The target was a sigma-54 factor interaction domain-containing protein from a Gemmatimonadota bacterium, possibly a single domain of it.

Target sequence: MPPLRDRREDVPLLVQHFSVLFGQEMGMDPPAWTDPAMAVLQAYHFPGNIRELKNIVERALIESAGEEMEPEHLHLRTARTPPDDTAAAKGRRHPSDGVQGRPHRGRR

Its site comprised two helical stretches and the loops following them, against which lay an 86-residue minibinder.

Starting binder: SLRRLKRYMLRRLRRAGLPRRLRRFFRNMMNIWMKTRFSPRFYREFRREMRRFLRRLRGASPRRKRRLFKDFMYGIHQLYKRYKIQ

Predicted starting complex, target first:
Amino acid sequence: MPPLRDRREDVPLLVQHFSVLFGQEMGMDPPAWTDPAMAVLQAYHFPGNIRELKNIVERALIESAGEEMEPEHLHLRTARTPPDDTAAAKGRRHPSDGVQGRPHRGRR
Amino acid sequence: SLRRLKRYMLRRLRRAGLPRRLRRFFRNMMNIWMKTRFSPRFYREFRREMRRFLRRLRGASPRRKRRLFKDFMYGIHQLYKRYKIQ
């Protein structure tokens, strides 16, 4: 199965699917997703693939508290480089959990 | 019981000045939790998170109260996933 970054046309459908799923779990109708929020997701590389997208949508529903989805509701991993510090490798390392970097570390 | 906790929490959220939309979000999720079976540890952890949240609300700005609320809801949702009995 190809990674999500290679089939980005599937992202909107999967977002809709997960929004309905989690909306039912949370007792709400799934909110609409703004074009900017969807564009952010379609440009993301998804290092955790479908599992990561599922987690992002789940958290976003809580962040929006049922309101329309905006980019600020998305908790995305900072790719390899921490913000404002390209040389800051010292002291930020955490025990490995089987994933390079932690999910939801830093936002875009 | 969760029903009494729901009533108590809704009063505390209202007195803290949280917007009606956020209070409704809490109520709806609480209603789901009330229909769900959990391991006993869920209830202990829920109360612990609730007490921590209520302590932090004191003296917080309206913006910080909304942030604290969303973090609390996310934390309890993780407990729900972890301790739900299906």

The target offered nonpolar M26, M28 and I62 among charged E25, E58, R59, E63 and E67, and the binder met them with helices 2 and 4. All structures and binding effects here were computed, not measured, and reflect how a structure prediction model judged the interface. Every substitution was in the binder, and each trial was compared with its parent, the best design up to that point.

## Trial 1: Y74I/Y80L/K81R

In helix 4, Y74 rested on target R59 and I62, Y80 grazed target E25, and K81 formed a salt bridge with target E58. The binder with Y74I/Y80L/K81R was expected to bind far less avidly than the parent. It could not be placed reliably, so its contacts were unknown and no single substitution could be blamed.

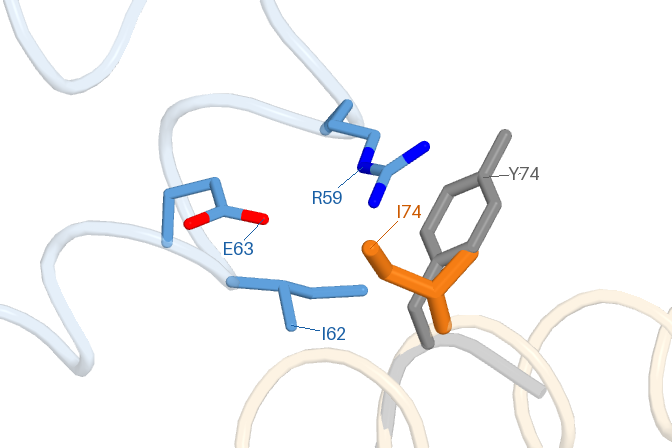
Y74I overlaid on the parent's pose near target R59, I62 and E63, with the old side chain gray, the new one orange and target residues blue. Each close-up shows one of several predicted models, with close polar atoms joined by dashes; a bond that most other predictions lack is treated as absent in the text.

## Trial 2: Y80T

Y80T alone replaced the helix 4 tyrosine that grazed target E25. Predicted binding was about on par with that of the parent, which was retained. Threonine made no lasting contact, suggesting that the ring had contributed little in this design.

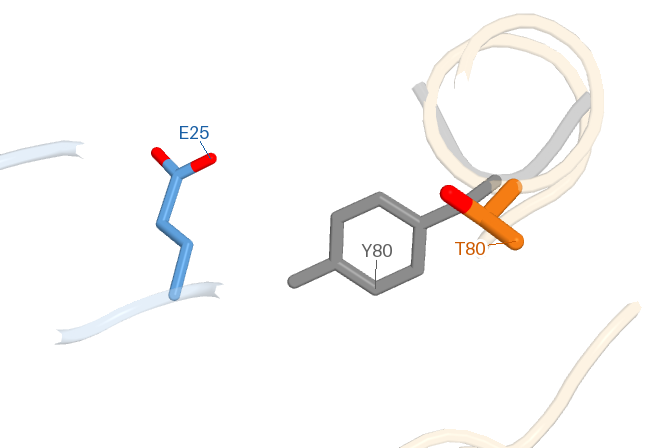
Y80T beside target E25.

## Trial 3: I32L/D71E/M73L

I32 in helix 2 lay against target G27. In helix 4, D71 paired with target R59 and M73 brushed target I62. Under I32L/D71E/M73L, interaction was predicted to be strongly disfavored. The binder shifted, with L32 on target E25 and M26 and L73 on target I62. E71 had no steady partner, and binder R67 lost its salt bridge to target E63. The new packing apparently could not repay the lost charge pairs.

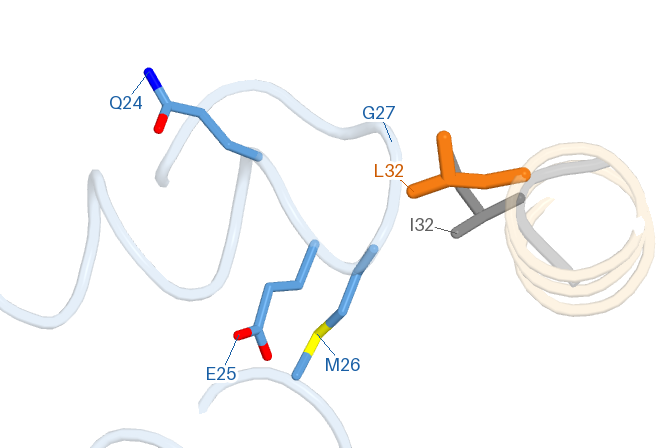
I32L with target Q24, E25, M26 and G27.

## Trial 4: Y74E

Y74E put an acid in place of the helix 4 ring that covered target R59 and I62. Computationally, this binder compared very unfavorably with the parent. No dependable pose emerged. Glutamate could in principle pair with arginine, but the position probably needed a broad surface to cover the isoleucine and the arginine's hydrocarbon stem.

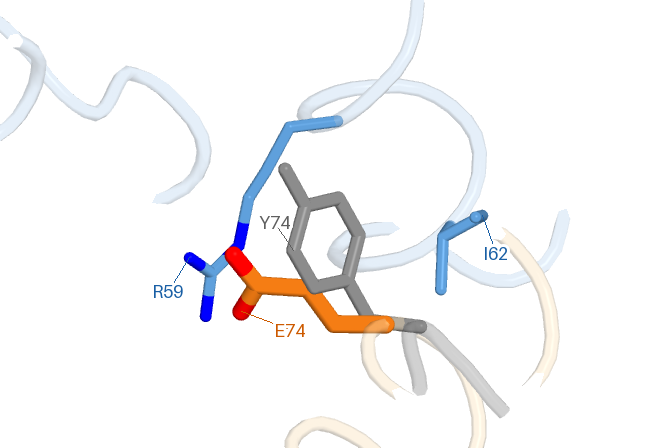
Y74E overlaid on the parent's pose, with target R59 and I62.

## Trial 5: T36F

T36F changed a binder loop residue that had no stable contact with the target. The substitution was predicted to make a better binder, and this became the parent. F36 made no stable contact either, but elsewhere binder F25 gained packing on target M26, H77 reached target F22, and W33 hydrogen-bonded to the backbone of target E25. The effect was presumably indirect, perhaps through a change in how the helices settled.

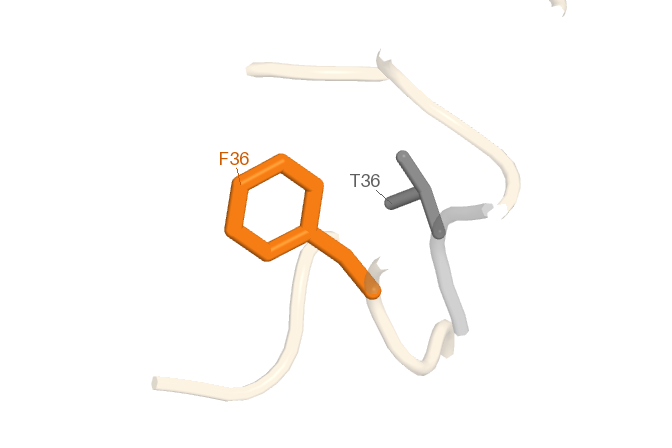
T36F, with no target residue near enough to draw.

## Trial 6: R21S/I32R/H77Y

In helix 2, R21 paired with target E67 and bonded to the backbone of target S64 and A65, while I32 touched target E25 and G27. H77 in helix 4 lay on target F22, M26 and E58, hydrogen-bonding to E25 and E58. The binder with R21S/I32R/H77Y was expected to bind about as avidly as the parent, and was not kept. S21 only skimmed target E67, R32 bonded to the backbone of target Q24, and Y77 met target M26, E58 and I62. Gains and losses may have cancelled.

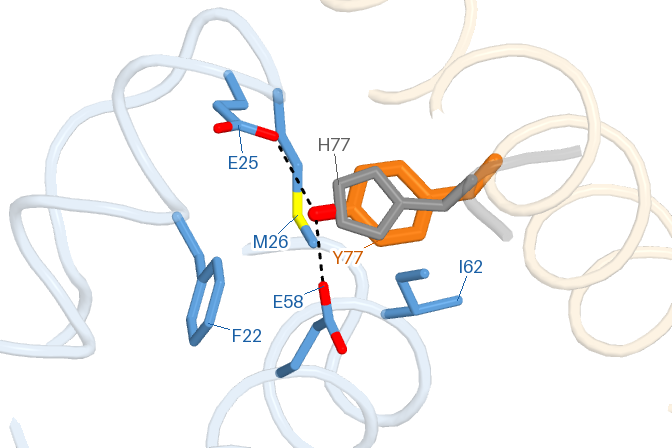
H77Y among target F22, E25, M26, E58 and I62.

## Trial 7: I32Y

I32Y enlarged the helix 2 side chain lying on target E25 and G27. Modelled binding was worse than that of the parent. Tyrosine kept both neighbors and added target Q24, so the contacts did not explain the decline. A rigid ring may have suited this edge less well than isoleucine or a flexible arginine.

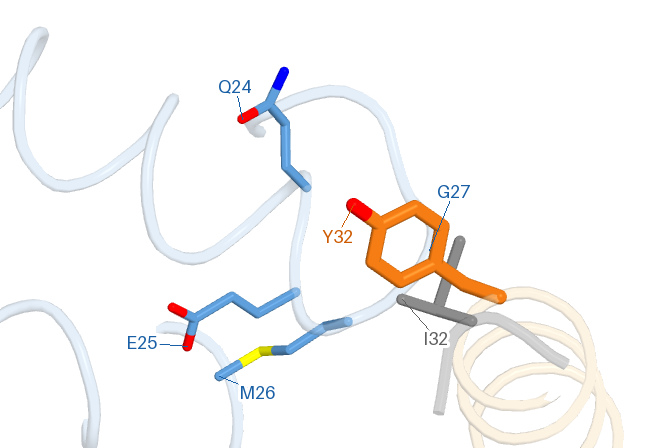
I32Y beside target Q24, E25, M26 and G27.

## Trial 8: N28P/Y74S/K81Y

Binder N28 in helix 2 touched target G27, while Y74 covered target R59 and I62 and K81 paired with target E58. Under N28P/Y74S/K81Y, the computed interaction was heavily disfavored. The binder had no reliable placement. Any of the changes could have contributed, since proline disrupts helices, serine offers little packing surface, and tyrosine lacks lysine's charge.

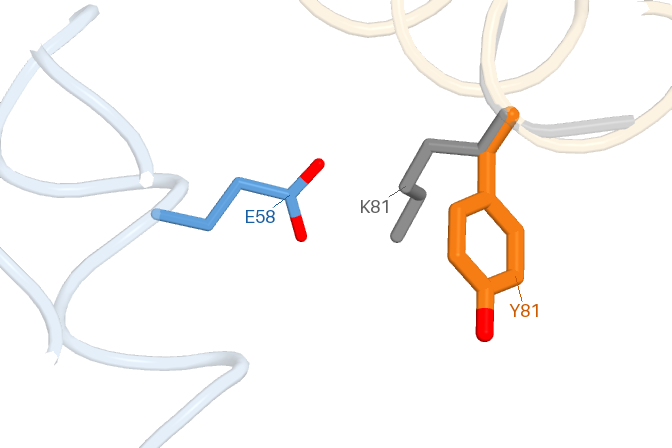
K81Y overlaid on the parent's pose, next to target E58.

## Trial 9: M73I

M73I altered the helix 4 methionine that lightly touched target I62. Computationally, the binder carrying it bound unfavorably compared with the parent. Isoleucine packed more fully against target I62, so lost contact was not the explanation. Methionine's flexible, unbranched chain may have fitted better within the binder itself.

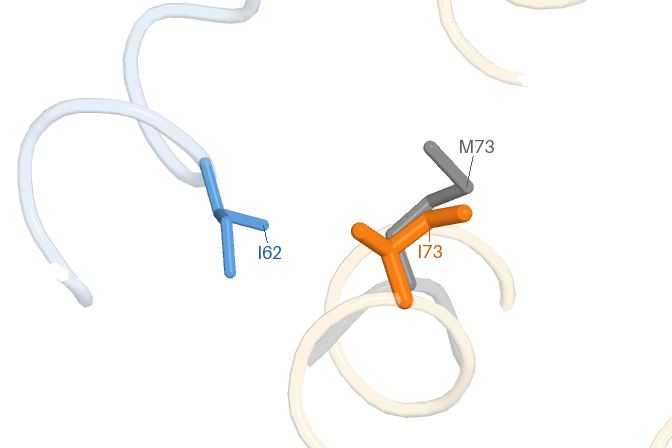
M73I next to target I62.

## Trial 10: L22I/Y80F/K81R

Binder L22 in helix 2 brushed target A65, Y80 leaned on target E25, and K81 bridged to target E58. Against the parent, L22I/Y80F/K81R was predicted to leave a much poorer binder. No trustworthy pose was available to explain why such conservative changes cost so much. K81R had also appeared in trial 1, but was never tested alone.

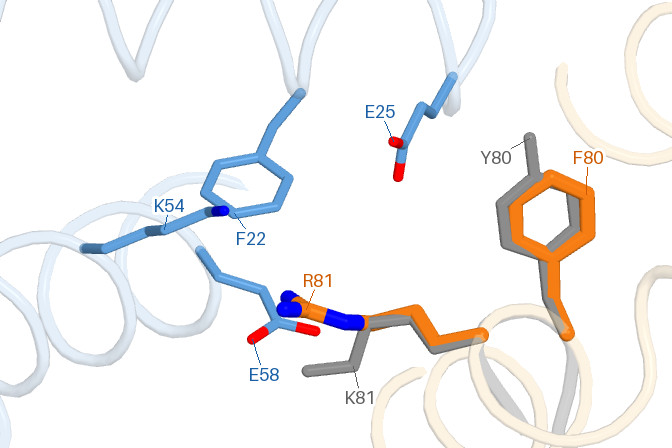
K81R and Y80F overlaid on the parent's pose, with target F22, E25, K54 and E58.

## Trial 11: R21A/D71N/H77F

R21 and D71 formed salt bridges with target E67 and R59, respectively, and H77 hydrogen-bonded to target E25 and E58. The binder with R21A/D71N/H77F was expected to bind less avidly than the parent. A21 lost contact, N71 held target R59 by a hydrogen bond only, and F77 nestled among target F22, E25, M26, E58 and I62. Losing the salt bridges plausibly outweighed whatever the ring offered.

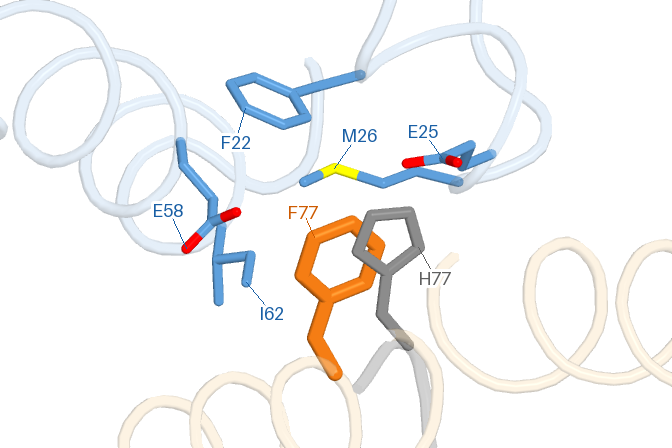
H77F among target F22, E25, M26, E58 and I62.

## Trial 12: K70N/H77R/Y80L

Along helix 4, K70 bonded to the backbone of target E63, H77 lay on target F22, M26 and E58, and Y80 on target E25. Predicted binding after K70N/H77R/Y80L was far worse than that of the parent. The pose was uncertain. Arginine's charge may have been unwelcome in a partly nonpolar patch, although the other substitutions could equally have mattered.

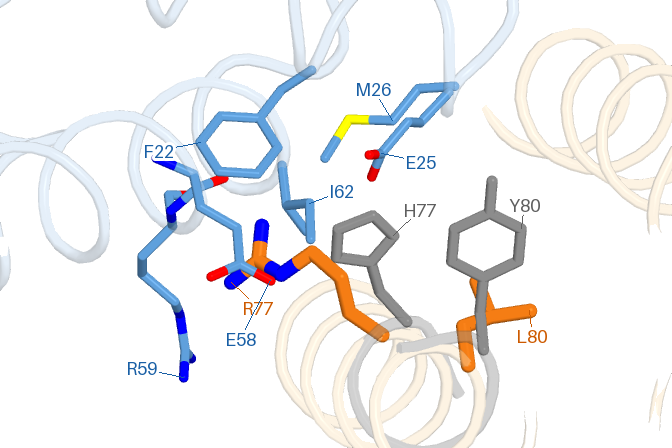
H77R and Y80L overlaid on the parent's pose, with target F22, E25, M26, E58, R59 and I62.

## Trial 13: I32V/G75D/H77F

I32 touched target E25 and G27, G75 in helix 4 had no steady partner, and H77 hydrogen-bonded to target E25 and E58. Under I32V/G75D/H77F, interaction was predicted to be favored, and the variant became the parent. V32 stayed on target E25, D75 made no lasting contact, and binder Y80 gained a hydrogen bond to target E25. F77 spanned target F22, E25, M26, E58 and I62.

Phenylalanine plausibly suited this partly nonpolar patch, and replacing glycine may have steadied the helix. However, H77F had also been part of the decline in trial 11, so the credit belonged to the combination.

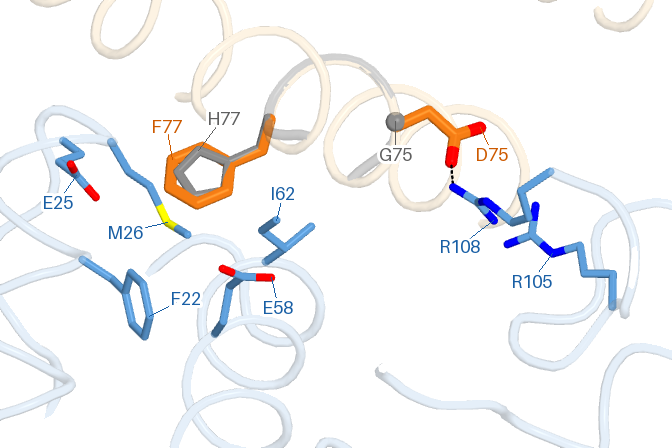
H77F and G75D, with the old binder overlaid on the new pose, near target F22, E25, M26, E58, I62, R105 and R108.

## Trial 14: R52F/R67M/Y74Q

R52 in helix 3 had no regular target contact, binder R67 in helix 4 paired with target E63, and Y74 covered target R59 and I62. Computationally, the binder carrying R52F/R67M/Y74Q bound very unfavorably compared with the parent. Neither F52 nor M67 engaged the target, Q74 retained only target I62, and binder D71 lost its bridge to target R59. The tyrosine may have helped hold that arginine in place, though this trial did not isolate it.

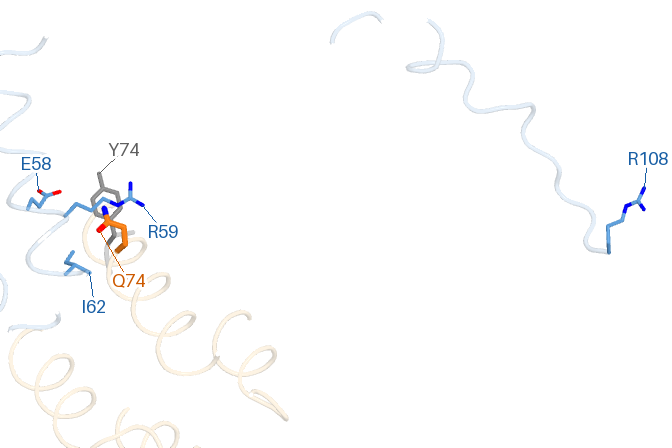
Y74Q with target E58, R59, I62 and R108.

## Trial 15: F25S/D71E/F77Q

Binder F25 in helix 2 sat against target M26, M28, I62 and A65, D71 paired with target R59, and F77 covered the patch around target F22, M26 and I62. F25S/D71E/F77Q was predicted to leave a far poorer binder than the parent. No convincing pose was found. Trading both rings for polar groups probably removed much of the hydrophobic contact, and D71E had accompanied a lost salt bridge before.

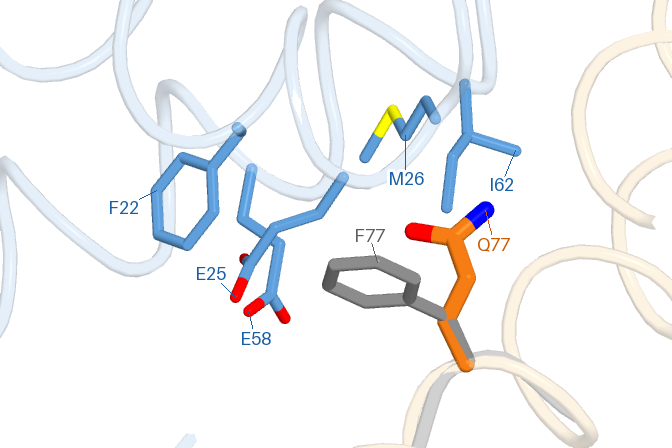
F77Q overlaid on the parent's pose, among target F22, E25, M26, E58 and I62.

## Trial 16: L22A/M73F/K81E

Binder L22 and M73 grazed target A65 and I62, respectively, while K81 paired with target E58. The binder with L22A/M73F/K81E was expected to bind much less avidly than the parent. Its pose moved, A22 lost contact, and F73 pressed on target I62. E81 found a salt bridge with target K54 but lay near target E25 and E58, so repulsion was a likely contributor.

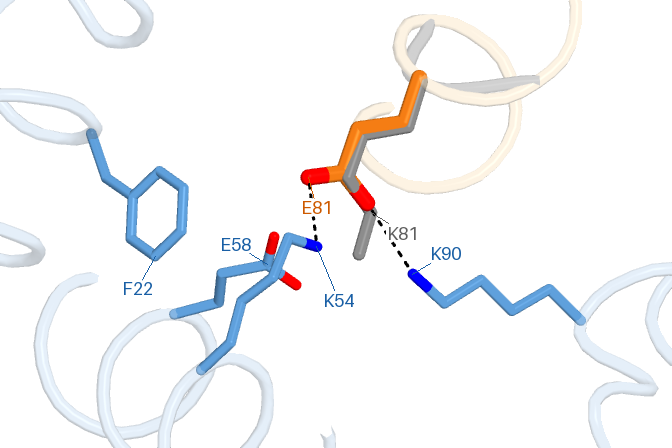
K81E, with the old binder overlaid on the new pose, near target F22, K54, E58 and K90.

## Trial 17: F25E

F25E replaced the helix 2 ring that sat against target M26, M28, I62 and A65. Computed binding was worse than that of the parent. The glutamate retained only target A65, and binder R21 no longer packed against target E67. A charged group was presumably a poor match for this nonpolar surface.

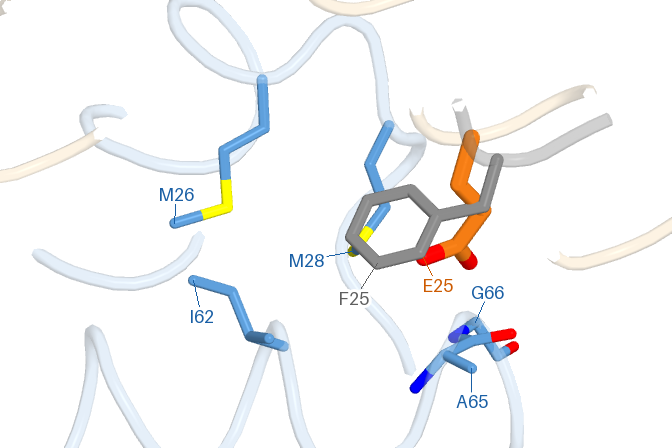
F25E with target M26, M28, I62, A65 and G66.

## What the predictions favored

The best design came from trial 13 and carried I32V/T36F/G75D/H77F relative to the start. It was predicted to bind far better than the starting binder, with a confidently modelled interface.

Final binder: SLRRLKRYMLRRLRRAGLPRRLRRFFRNMMNVWMKFRFSPRFYREFRREMRRFLRRLRGASPRRKRRLFKDFMYDIFQLYKRYKIQ

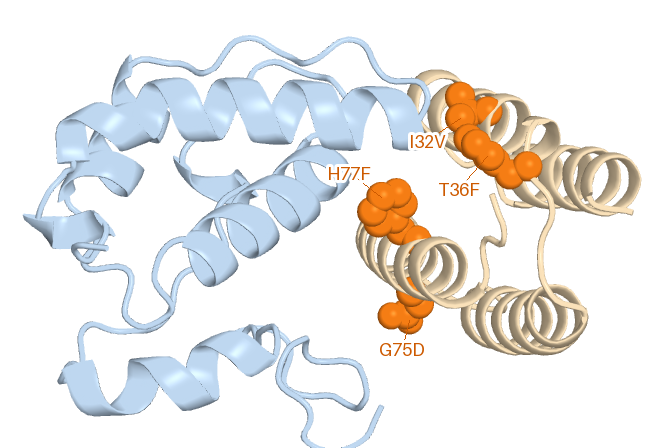
The final complex, with the target pale blue, the binder pale orange and side chains differing from the start as orange spheres.

The predictions favored an aromatic center on the binder: F25 against target M26, M28, I62 and A65, Y74 across target R59 and I62, and F77 over target F22, M26 and I62. Single substitutions supported the rings at 25 and 74, whereas F77 was favored only together with V32 and D75. Phenylalanine at loop position 36 helped without steady target contact.

Around that center, the favored designs kept complementary charges: R21 with target E67, R67 and K70 by target E63, D71 with target R59, K81 with target E58 and, in the final design, K84 with target E25. Evidence for these came only from modelled contacts and combined substitutions, and R21 was once replaced without net cost.

The predictions argued against glutamate at binder positions 25 and 74, tyrosine at 32 and isoleucine at 73. Less certainly, they also disfavored other nonaromatic residues at 74, arginine or glutamine at 77, and replacing D71 or K81.